# Side-chain replacements in a nanobody against serine acetyltransferase

The site considered here, on serine acetyltransferase from Pseudomonadota, poses a problem of mixed chemistry. It consists mostly of loops, with acidic, basic and hydrophobic side chains sharing one surface. A binder has to cover the nonpolar groups while leaving charged and polar ones with either a partner or access to water.

Target sequence, possibly one domain of the enzyme: MAPVLLYRFGSITSNFKIYPLGSLFSLLNRLLFGIEISRFCKIGPGLCIPHPMGVIIGANSIGSNCIIFQGVTIGSKEIDFPVIRKLRPTIGNNVVIGAGAKILGGIYIADDTTIGANAVVTRDILEGGFTYVGIPATRLENND

Starting nanobody: EVQLVESGGGLVQAGGSLRLSCVASGIDDDDFFFAWYRQPPGNERDWVATIKNDSTYYADSVKGRFTVSRDNAKNTLYLQMNSLEPEDTATYYCWDPYDLIWGQGTLVTVSS

Co-folded model of the target and the binder:
């Protein structure tokens, strides 16, 4: 069973005040796939997680057709209980997030961005179509 | 629930100007974070411009000609389009990335 499908059931139960069932779906995701996805995160269609082990998705929202590799952490920089959406990342469409990358804080990642493996992104990426690498992540320039 | 309604589209001659509006309802956040996209006939939706609070960003194809702005009192997003070209012909959509909500779109036709 795909972990994104379990997430969508958990999200539905939260919307209809069946809160204990949502917690069960999150637990099943962790036990079956080794992935944690916030049931309050809004995720567009086409999310692909080729290797779900160690992925933690605590974004505010993720657009369509994104690819998230293993060991990626998306979340706030600080504890936000209850959930504070502006403290969590917003991911655009067609974003590729390389293995082990960390995307942290109330930042936006523009459409068509590629985040390199193990990159740490803590600032807005507002122009799409580029690759960001390193710690802290910076735009990879073609003339390098 | 967030709803987005675009308006202001129409027919305009090349070199002309047009101002699009997007009225957002159901917004309960002090942050202002929206984008404009466009879909030319028979093509995919392309990013045009983004506003996040006071920061604005533009696609290369529209930089210098289009300006995105906001009216906090009316919860309204604007797109001022100047020096319009036939290639700007498209349906223009307002996008809320926080909630993954699209507007229904407003058609802009630029005649040569």
């Amino acid at each position: 069973m795909a972990p994104v499908l379990l997430y969508r059931f958990g999200s539905i139960t939260s919307n209809f005040k069946i809160y204990p069932l949502g917690s069960l779906f999150s637990l099943l995701n962790r036990l079956l796939f080794g992935i944690e996805i916030s049931r309050f995160c809004k995720i567009g269609p086409g999310l692909c997680i080729p290797h779900p082990m160690g992925v933690i998705i605590g974004a505010n929202s993720i657009g369509s057709n994104c690819i998230i590799f293993q060991g990626v952490t998306i979340g706030s920089k600080e504890i936000d209980f209850p959930v504070i959406r502006k403290l969590r990342p917003t991911i655009g469409n067609n974003v590729v997030i390389g293995a082990g990358a960390k995307i942290l804080g109330g930042i936006y990642i523009a459409d068509d961005t590629t985040i390199g493996a193990n990159a740490v992104v803590t600032r807005d990426i507002l122009e799409g179509g580029f690759t960001y690498v390193g710690i802290p992540a910076t735009r990879l320039e073609n003339n390098d | 629930e967030v709803q987005l309604v675009e308006s202001g589209g129409g027919l305009v001659q090349a070199g002309g100007s047009l101002r699009l509006s997007c009225v957002a309802s159901g917004i309960d956040d002090d942050d202002f974070f929206f984008a404009w996209y466009r879909q030319p006939p028979g093509n995919e939706r392309d990013w045009v411009a983004t506003i996040k609070n006071d920061s604005t960003y533009y696609a290369d194809s529209v930089k210098g000609r289009f300006t995105v702005s906001r009216d906090n009192a009316k919860n309204t997003l604007y797109l001022q389009m100047n020096s319009l070209e036939p290639e700007d012909t498209a349906t223009y959509y307002c996008w809320d990335p926080y909630d993954l909500i699209w507007g229904q779109g407003t058609l802009v036709t630029v005649s040569s």

All structures and outcomes here are computed, so a gain or loss reflects a prediction and never a measured affinity. Numbering runs sequentially along each chain and follows no antibody scheme.

In the starting model, the nanobody's CDR3 lies against target K42, I43, N60 to I62, R85 and T90. CDR1 reaches target R85, T90 and Y108, while CDR2 meets target G106, D124 and L126. The framework adds polar contacts with target D111 and E127. Each variant is made from, and compared with, the working design, meaning the best one so far.

## F to L at position 33

Changing F to L at position 33, in CDR1, gives a predicted gain. Leucine rests against target T90 and Y108, just as phenylalanine does. Elsewhere, binder K52 adds packing against target D124 and binder P97 meets target Y108, while binder D29 loses its salt bridge to target R85. Removing the rigid ring may let neighbouring residues settle closer. L33 enters the working design.

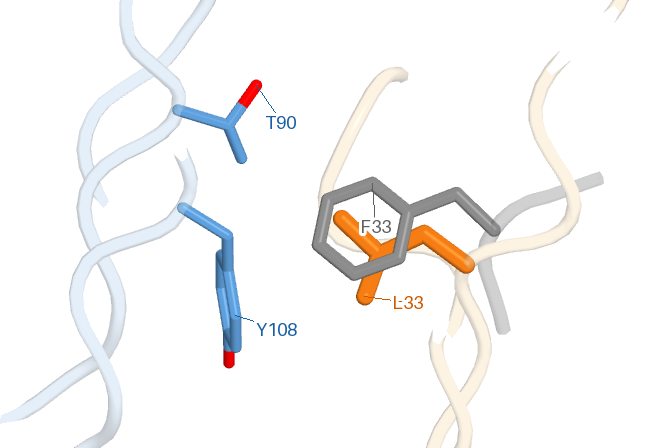
F to L at position 33, with the old side chain in gray, the new one in orange, and target T90 and Y108 in blue. Each close-up shows one of several predicted models, with close polar atoms joined by dashes; the discussion ignores those that don't recur across predictions.

## L to F at position 100

Predicted affinity is lower with L to F at position 100, in CDR3. Leucine lies against target K42, I43, S61 and I62, and phenylalanine trades I62 for G44. Binder K52 picks up target L126, but binder L33 leaves target T90, and the salt bridges from binder K63 to target E127 and binder D99 to target K42 disappear. The ring seems to fit only by disturbing other contacts, and L100 stays.

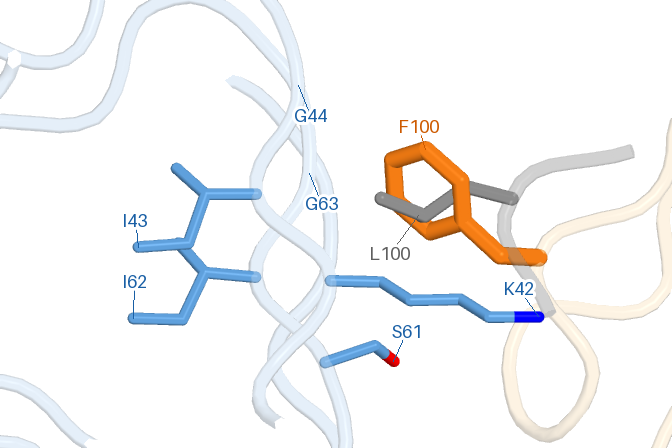
L to F at position 100, beside target K42, I43, G44, S61 and I62.

## Y to R at position 98

Y to R at position 98, also in CDR3, brings a predicted gain. Backbone hydrogen bonds with target N60 and R85 persist, while packing shifts from those residues to target T90. Arginine's long aliphatic stem may suit the methyl group of that threonine. However, its positive charge sits near target R85, and binder K63 loses its salt bridge with target E127, so the contacts do not fully explain the result. R98 is carried forward with L33.

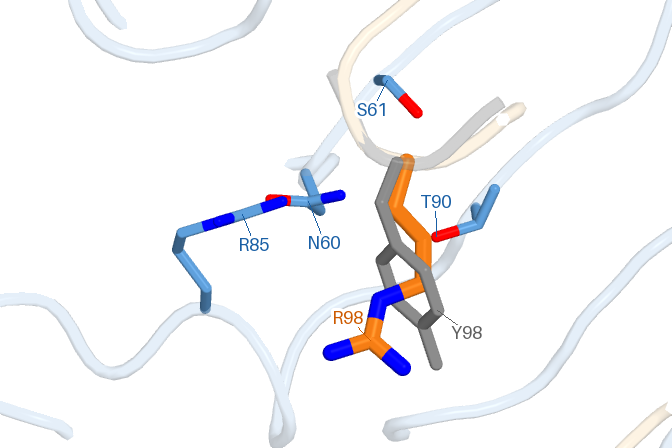
Y to R at position 98, with target N60, S61, R85 and T90.

## K to T at position 52

A large predicted loss follows K to T at position 52, in CDR2. Lysine lies along target Y108 and D124 and forms a salt bridge with the latter. With threonine, the nanobody cannot be placed reliably on the target, so there are no new contacts to interpret. A short, neutral side chain presumably lacks both the reach and the charge to engage that aspartate. The working design keeps K52.

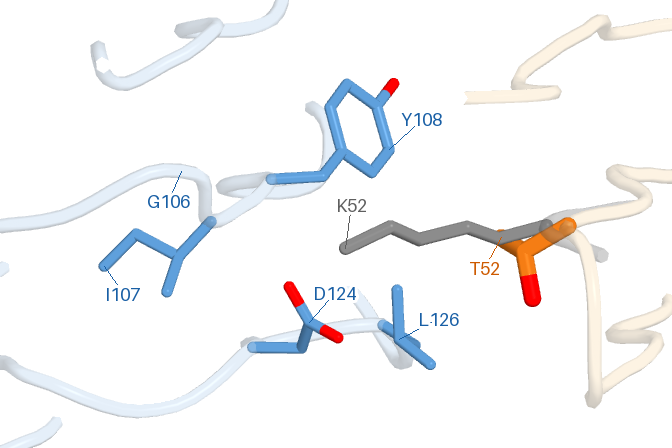
K to T at position 52, laid onto the earlier design's pose near target G106, Y108 and D124.

## K to D at position 52

With K to D at position 52, predicted affinity is far lower, and no dependable binding arrangement emerges. Aspartate lacks the long chain that lysine lays against target Y108. It would also replace the attraction to target D124 with possible repulsion. The replacement is dropped.

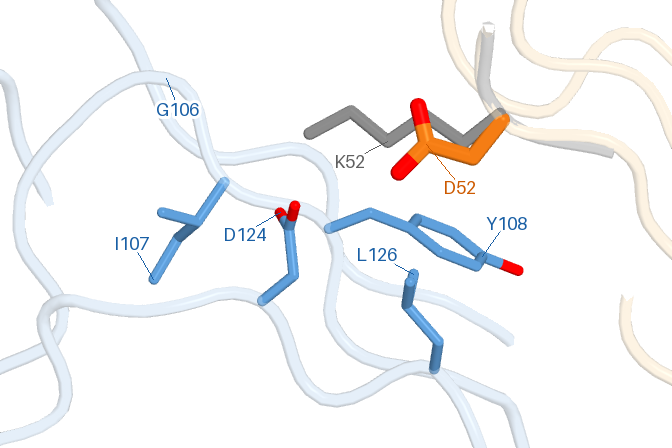
K to D at position 52, superimposed on the earlier design's pose with target Y108, D124 and L126.

## D to N at position 99

D to N at position 99, in CDR3, leaves predicted affinity about the same. Aspartate forms salt bridges with target K42 and R85, and the similarly sized asparagine hydrogen-bonds to both. Formal charge therefore looks dispensable here, perhaps because a neutral amide costs less to pull out of water, offsetting its weaker attraction. D99 remains in the working design.

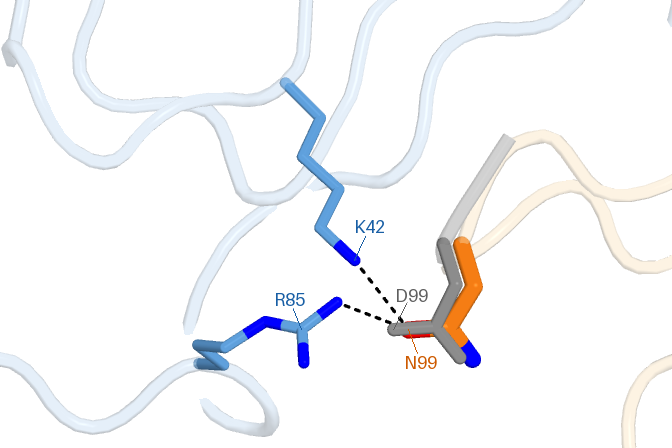
D to N at position 99, with target K42 and R85.

## L to K at position 100

Replacing L with K at position 100 causes a large predicted loss. In the current working design, leucine nestles against target K42, I43 and S61, whereas lysine only grazes target S61, I62, G63 and I91. The likely cost is lost nonpolar packing, and a positive charge may be unwelcome near target K42. Leucine is retained.

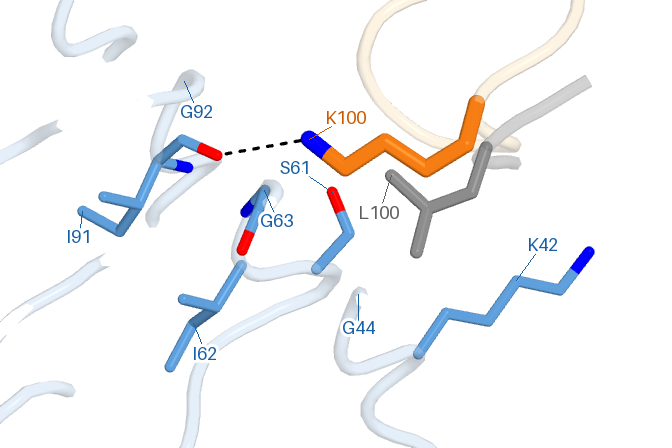
L to K at position 100, among target K42, S61, I62, G63 and I91.

## K to S at position 52

Predicted affinity falls sharply with K to S at position 52, and the modelled complex is too uncertain to read. Serine is too short to reproduce lysine's contacts with target Y108 and D124. Because it is neither branched like threonine nor acidic like aspartate, the simplest inference is that all three suffer from the absence of lysine's length and positive charge. K52 stays.

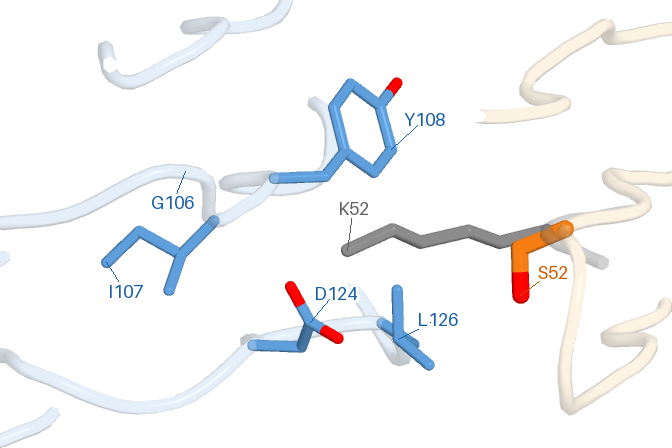
K to S at position 52, placed on the earlier design's pose beside target G106, Y108 and D124.

## L to P at position 100

L to P at position 100 produces a large predicted loss, with no trustworthy placement of the nanobody. Proline's side chain curls back onto its own backbone, so it probably cannot extend toward target K42, I43 and S61 as leucine does. It also removes a backbone NH and restricts the loop's shape, which could unsettle the adjacent CDR3 residues. This variant is set aside.

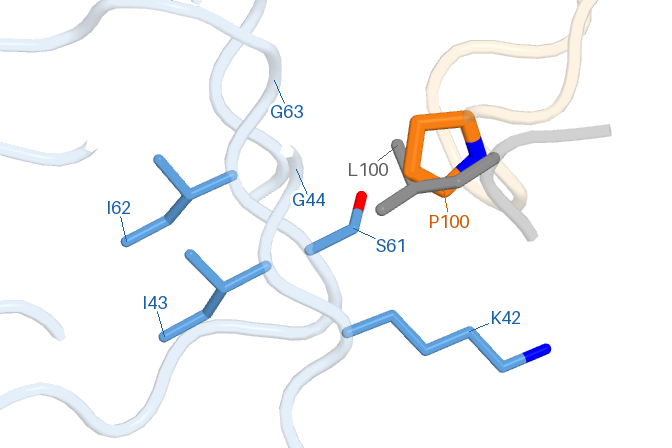
L to P at position 100, with target K42, I43, S61 and I62.

## T to A at position 50

The result of T to A at position 50, in CDR2, is a predicted loss. Threonine only brushes target Y108, and alanine makes no consistent contact with the target. So light a touch hardly explains the outcome, although threonine might also help support the nearby binder residues. T50 is kept.

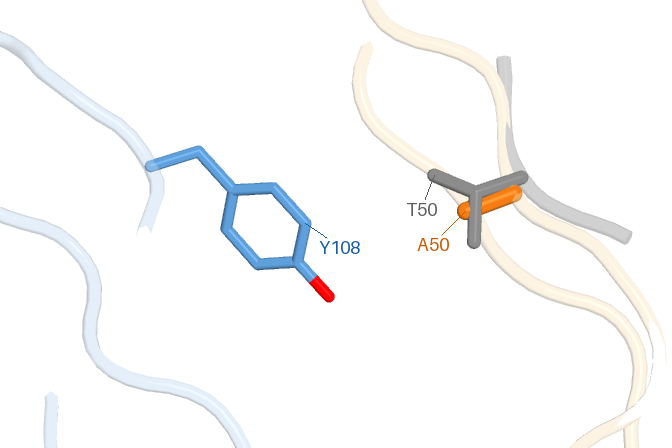
T to A at position 50, next to target Y108.

## L to I at position 100

For L to I at position 100, predicted affinity is lower. Both isomers contact target K42, I43 and S61, so the partners alone offer no explanation. Shape is a plausible cause: isoleucine branches right next to the backbone, which changes where its bulk sits and which conformations it favors. The working design still carries leucine.

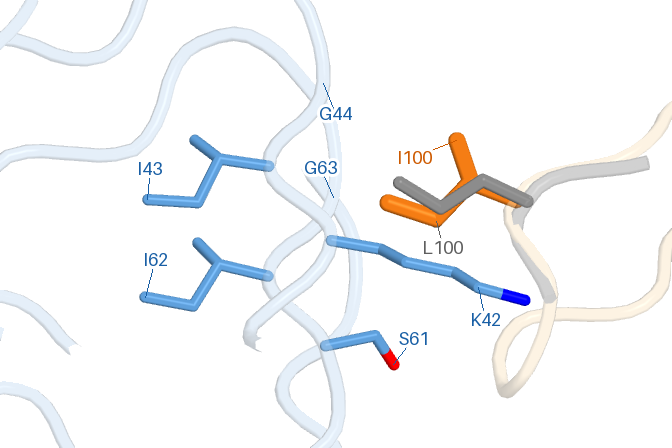
L to I at position 100, alongside target K42, I43 and S61.

## L to M at position 100

L to M at position 100 is roughly neutral for predicted affinity. Methionine keeps contact with target K42 and S61 and exchanges I43 for I62. Like leucine, it is nonpolar, extends well out from the backbone and has no branch at its first side-chain carbon. That combination may be what separates these two from phenylalanine, isoleucine, lysine and proline. With no advantage to methionine, L100 stays.

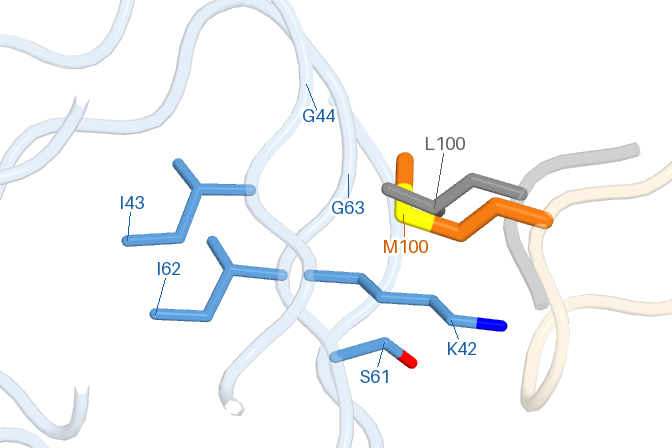
L to M at position 100, near target K42, I43, S61 and I62.

## Y to A at position 57

Predicted affinity is higher after Y to A at position 57, in CDR2. Alanine still touches target L126 despite being much smaller than tyrosine. Binder W47 now meets target E127, binder K52 adds target I107, and binder K63 recovers its salt bridge with target E127. These additions suggest that the tyrosine ring holds this part of the nanobody away from the surface. A57 joins L33 and R98 in the working design.

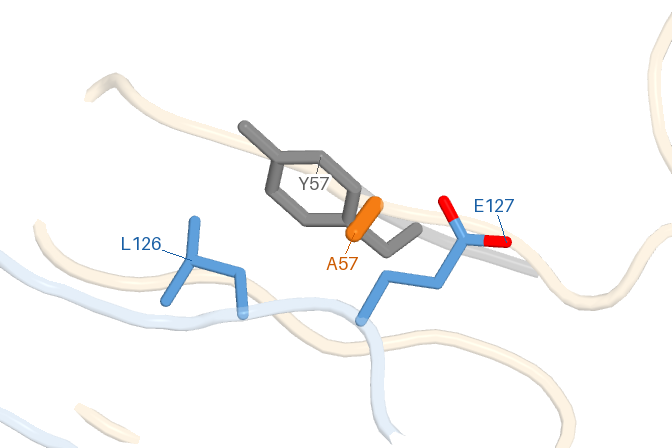
Y to A at position 57, with target L126 and E127.

## D to E at position 99

D to E at position 99 makes little difference to predicted affinity. Glutamate preserves the salt bridges with target K42 and R85, although binder D31 loses contact with target K86. The long, flexible basic partners can probably adjust to an extra methylene. Together with the asparagine result, this suggests that offering them an oxygen matters more than exact length or charge. D99 is retained.

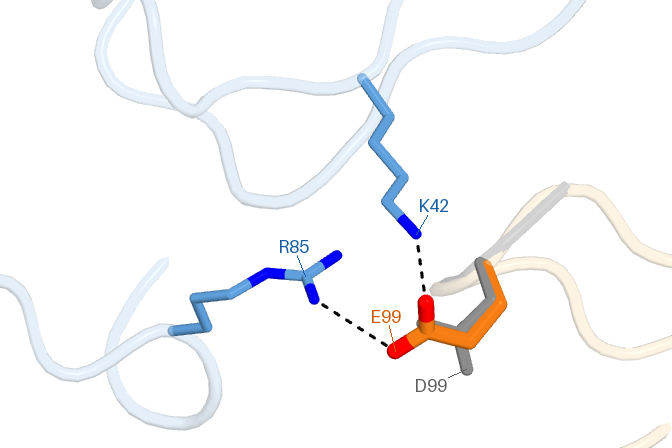
D to E at position 99, beside target K42 and R85.

## P to A at position 97

Predicted affinity holds about level with P to A at position 97, in CDR3. Alanine keeps the backbone hydrogen bond with target S61 and the packing against target Y108, but gives up target T90. The proline ring thus appears unnecessary for presenting the backbone to its partner. The working design keeps P97.

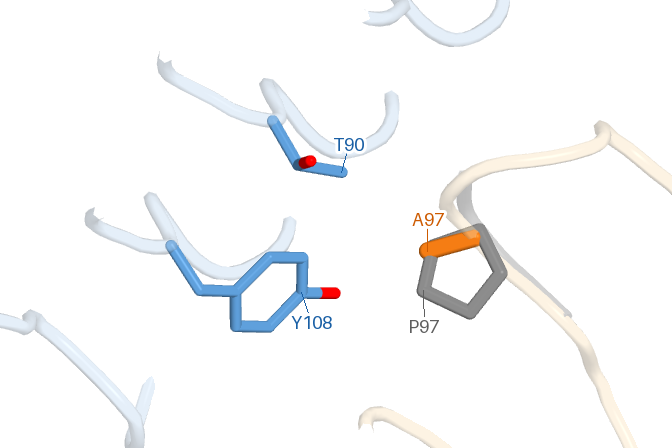
P to A at position 97, with target T90 and Y108.

## L to T at position 33

Neither a predicted gain nor a loss stands out for L to T at position 33. Leucine touches target T90 and Y108, while the shorter threonine reaches only Y108. A smaller, partly polar side chain is apparently enough here, but it offers no improvement and L33 remains.

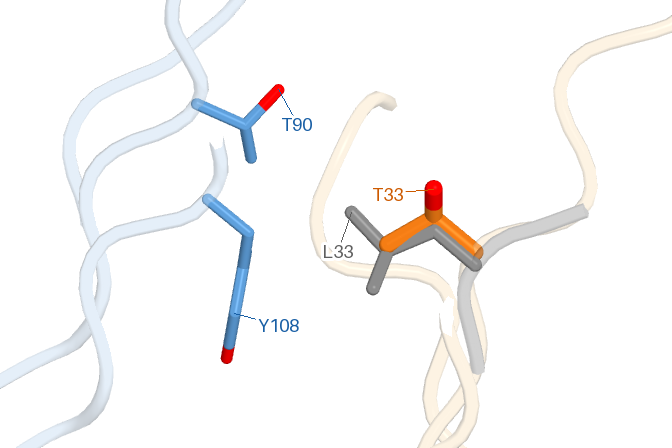
L to T at position 33, near target T90 and Y108.

## L to Q at position 33

With L to Q at position 33, predicted affinity is essentially unchanged. Glutamine makes only glancing contact with target T90 and Y108, while binder R98 gains packing against target R85, which may compensate. Since leucine, threonine and glutamine fare alike, the earlier predicted gain at this position probably owes more to removing phenylalanine than to any special fit of leucine. Glutamine is not carried forward.

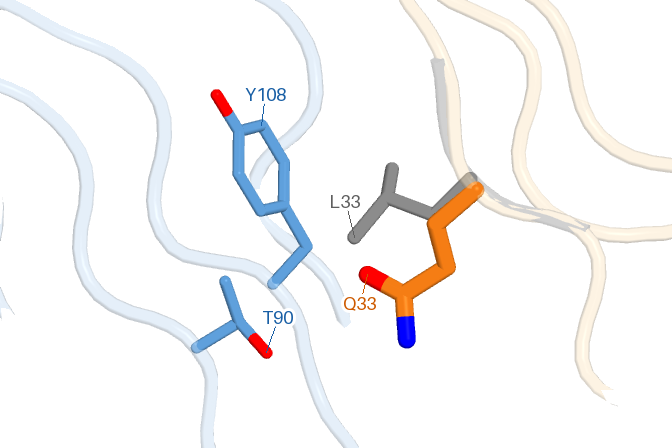
L to Q at position 33, alongside target T90 and Y108.

## The resulting design

The best design overall combines F to L at position 33, Y to A at position 57 and Y to R at position 98. Its predicted affinity is far higher than that of the starting nanobody, and its interface is modelled with confidence.

Final sequence: EVQLVESGGGLVQAGGSLRLSCVASGIDDDDFLFAWYRQPPGNERDWVATIKNDSTAYADSVKGRFTVSRDNAKNTLYLQMNSLEPEDTATYYCWDPRDLIWGQGTLVTVSS

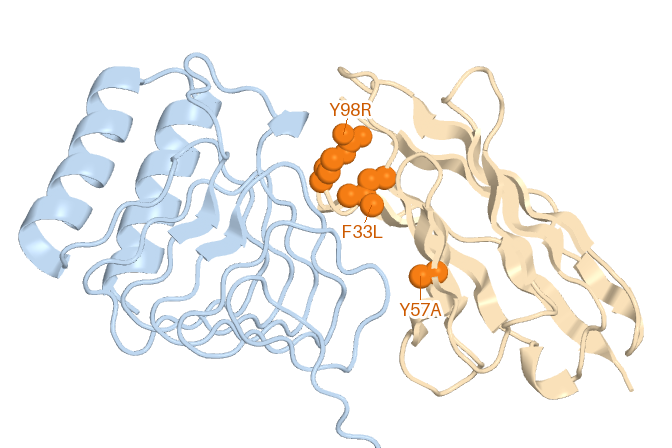
The whole final complex, with the target in pale blue, the binder in pale orange and the side chains that differ from the start as orange spheres.

## What this target wants from a binder

The predictions favor two anchors. One is lysine at binder position 52, which in the final model pairs with target D124, hydrogen-bonds to the backbone of target G106 and lies against target I107, Y108 and L126. Short polar or acidic replacements bring large predicted losses. The other is leucine or methionine at binder position 100, against the target patch around K42 and S61. Lysine and proline are the main things to avoid there, followed by phenylalanine and isoleucine.

Around these anchors, the predictions allow more freedom. Binder position 99 accepts aspartate, glutamate or asparagine facing target K42 and R85, and position 97 accepts proline or alanine. Threonine is preferred to alanine at binder position 50, beside target Y108.

The predictions also disfavor the original aromatic rings at binder positions 33, 57 and 98. They favor leucine, threonine or glutamine at 33, alanine at 57 against target L126, and arginine at 98, though the reason for that last preference is unclear. At 33 and 57, a smaller side chain keeps the local contacts while other residues gain new ones, so trimming bulk appears to help the rest of the interface engage.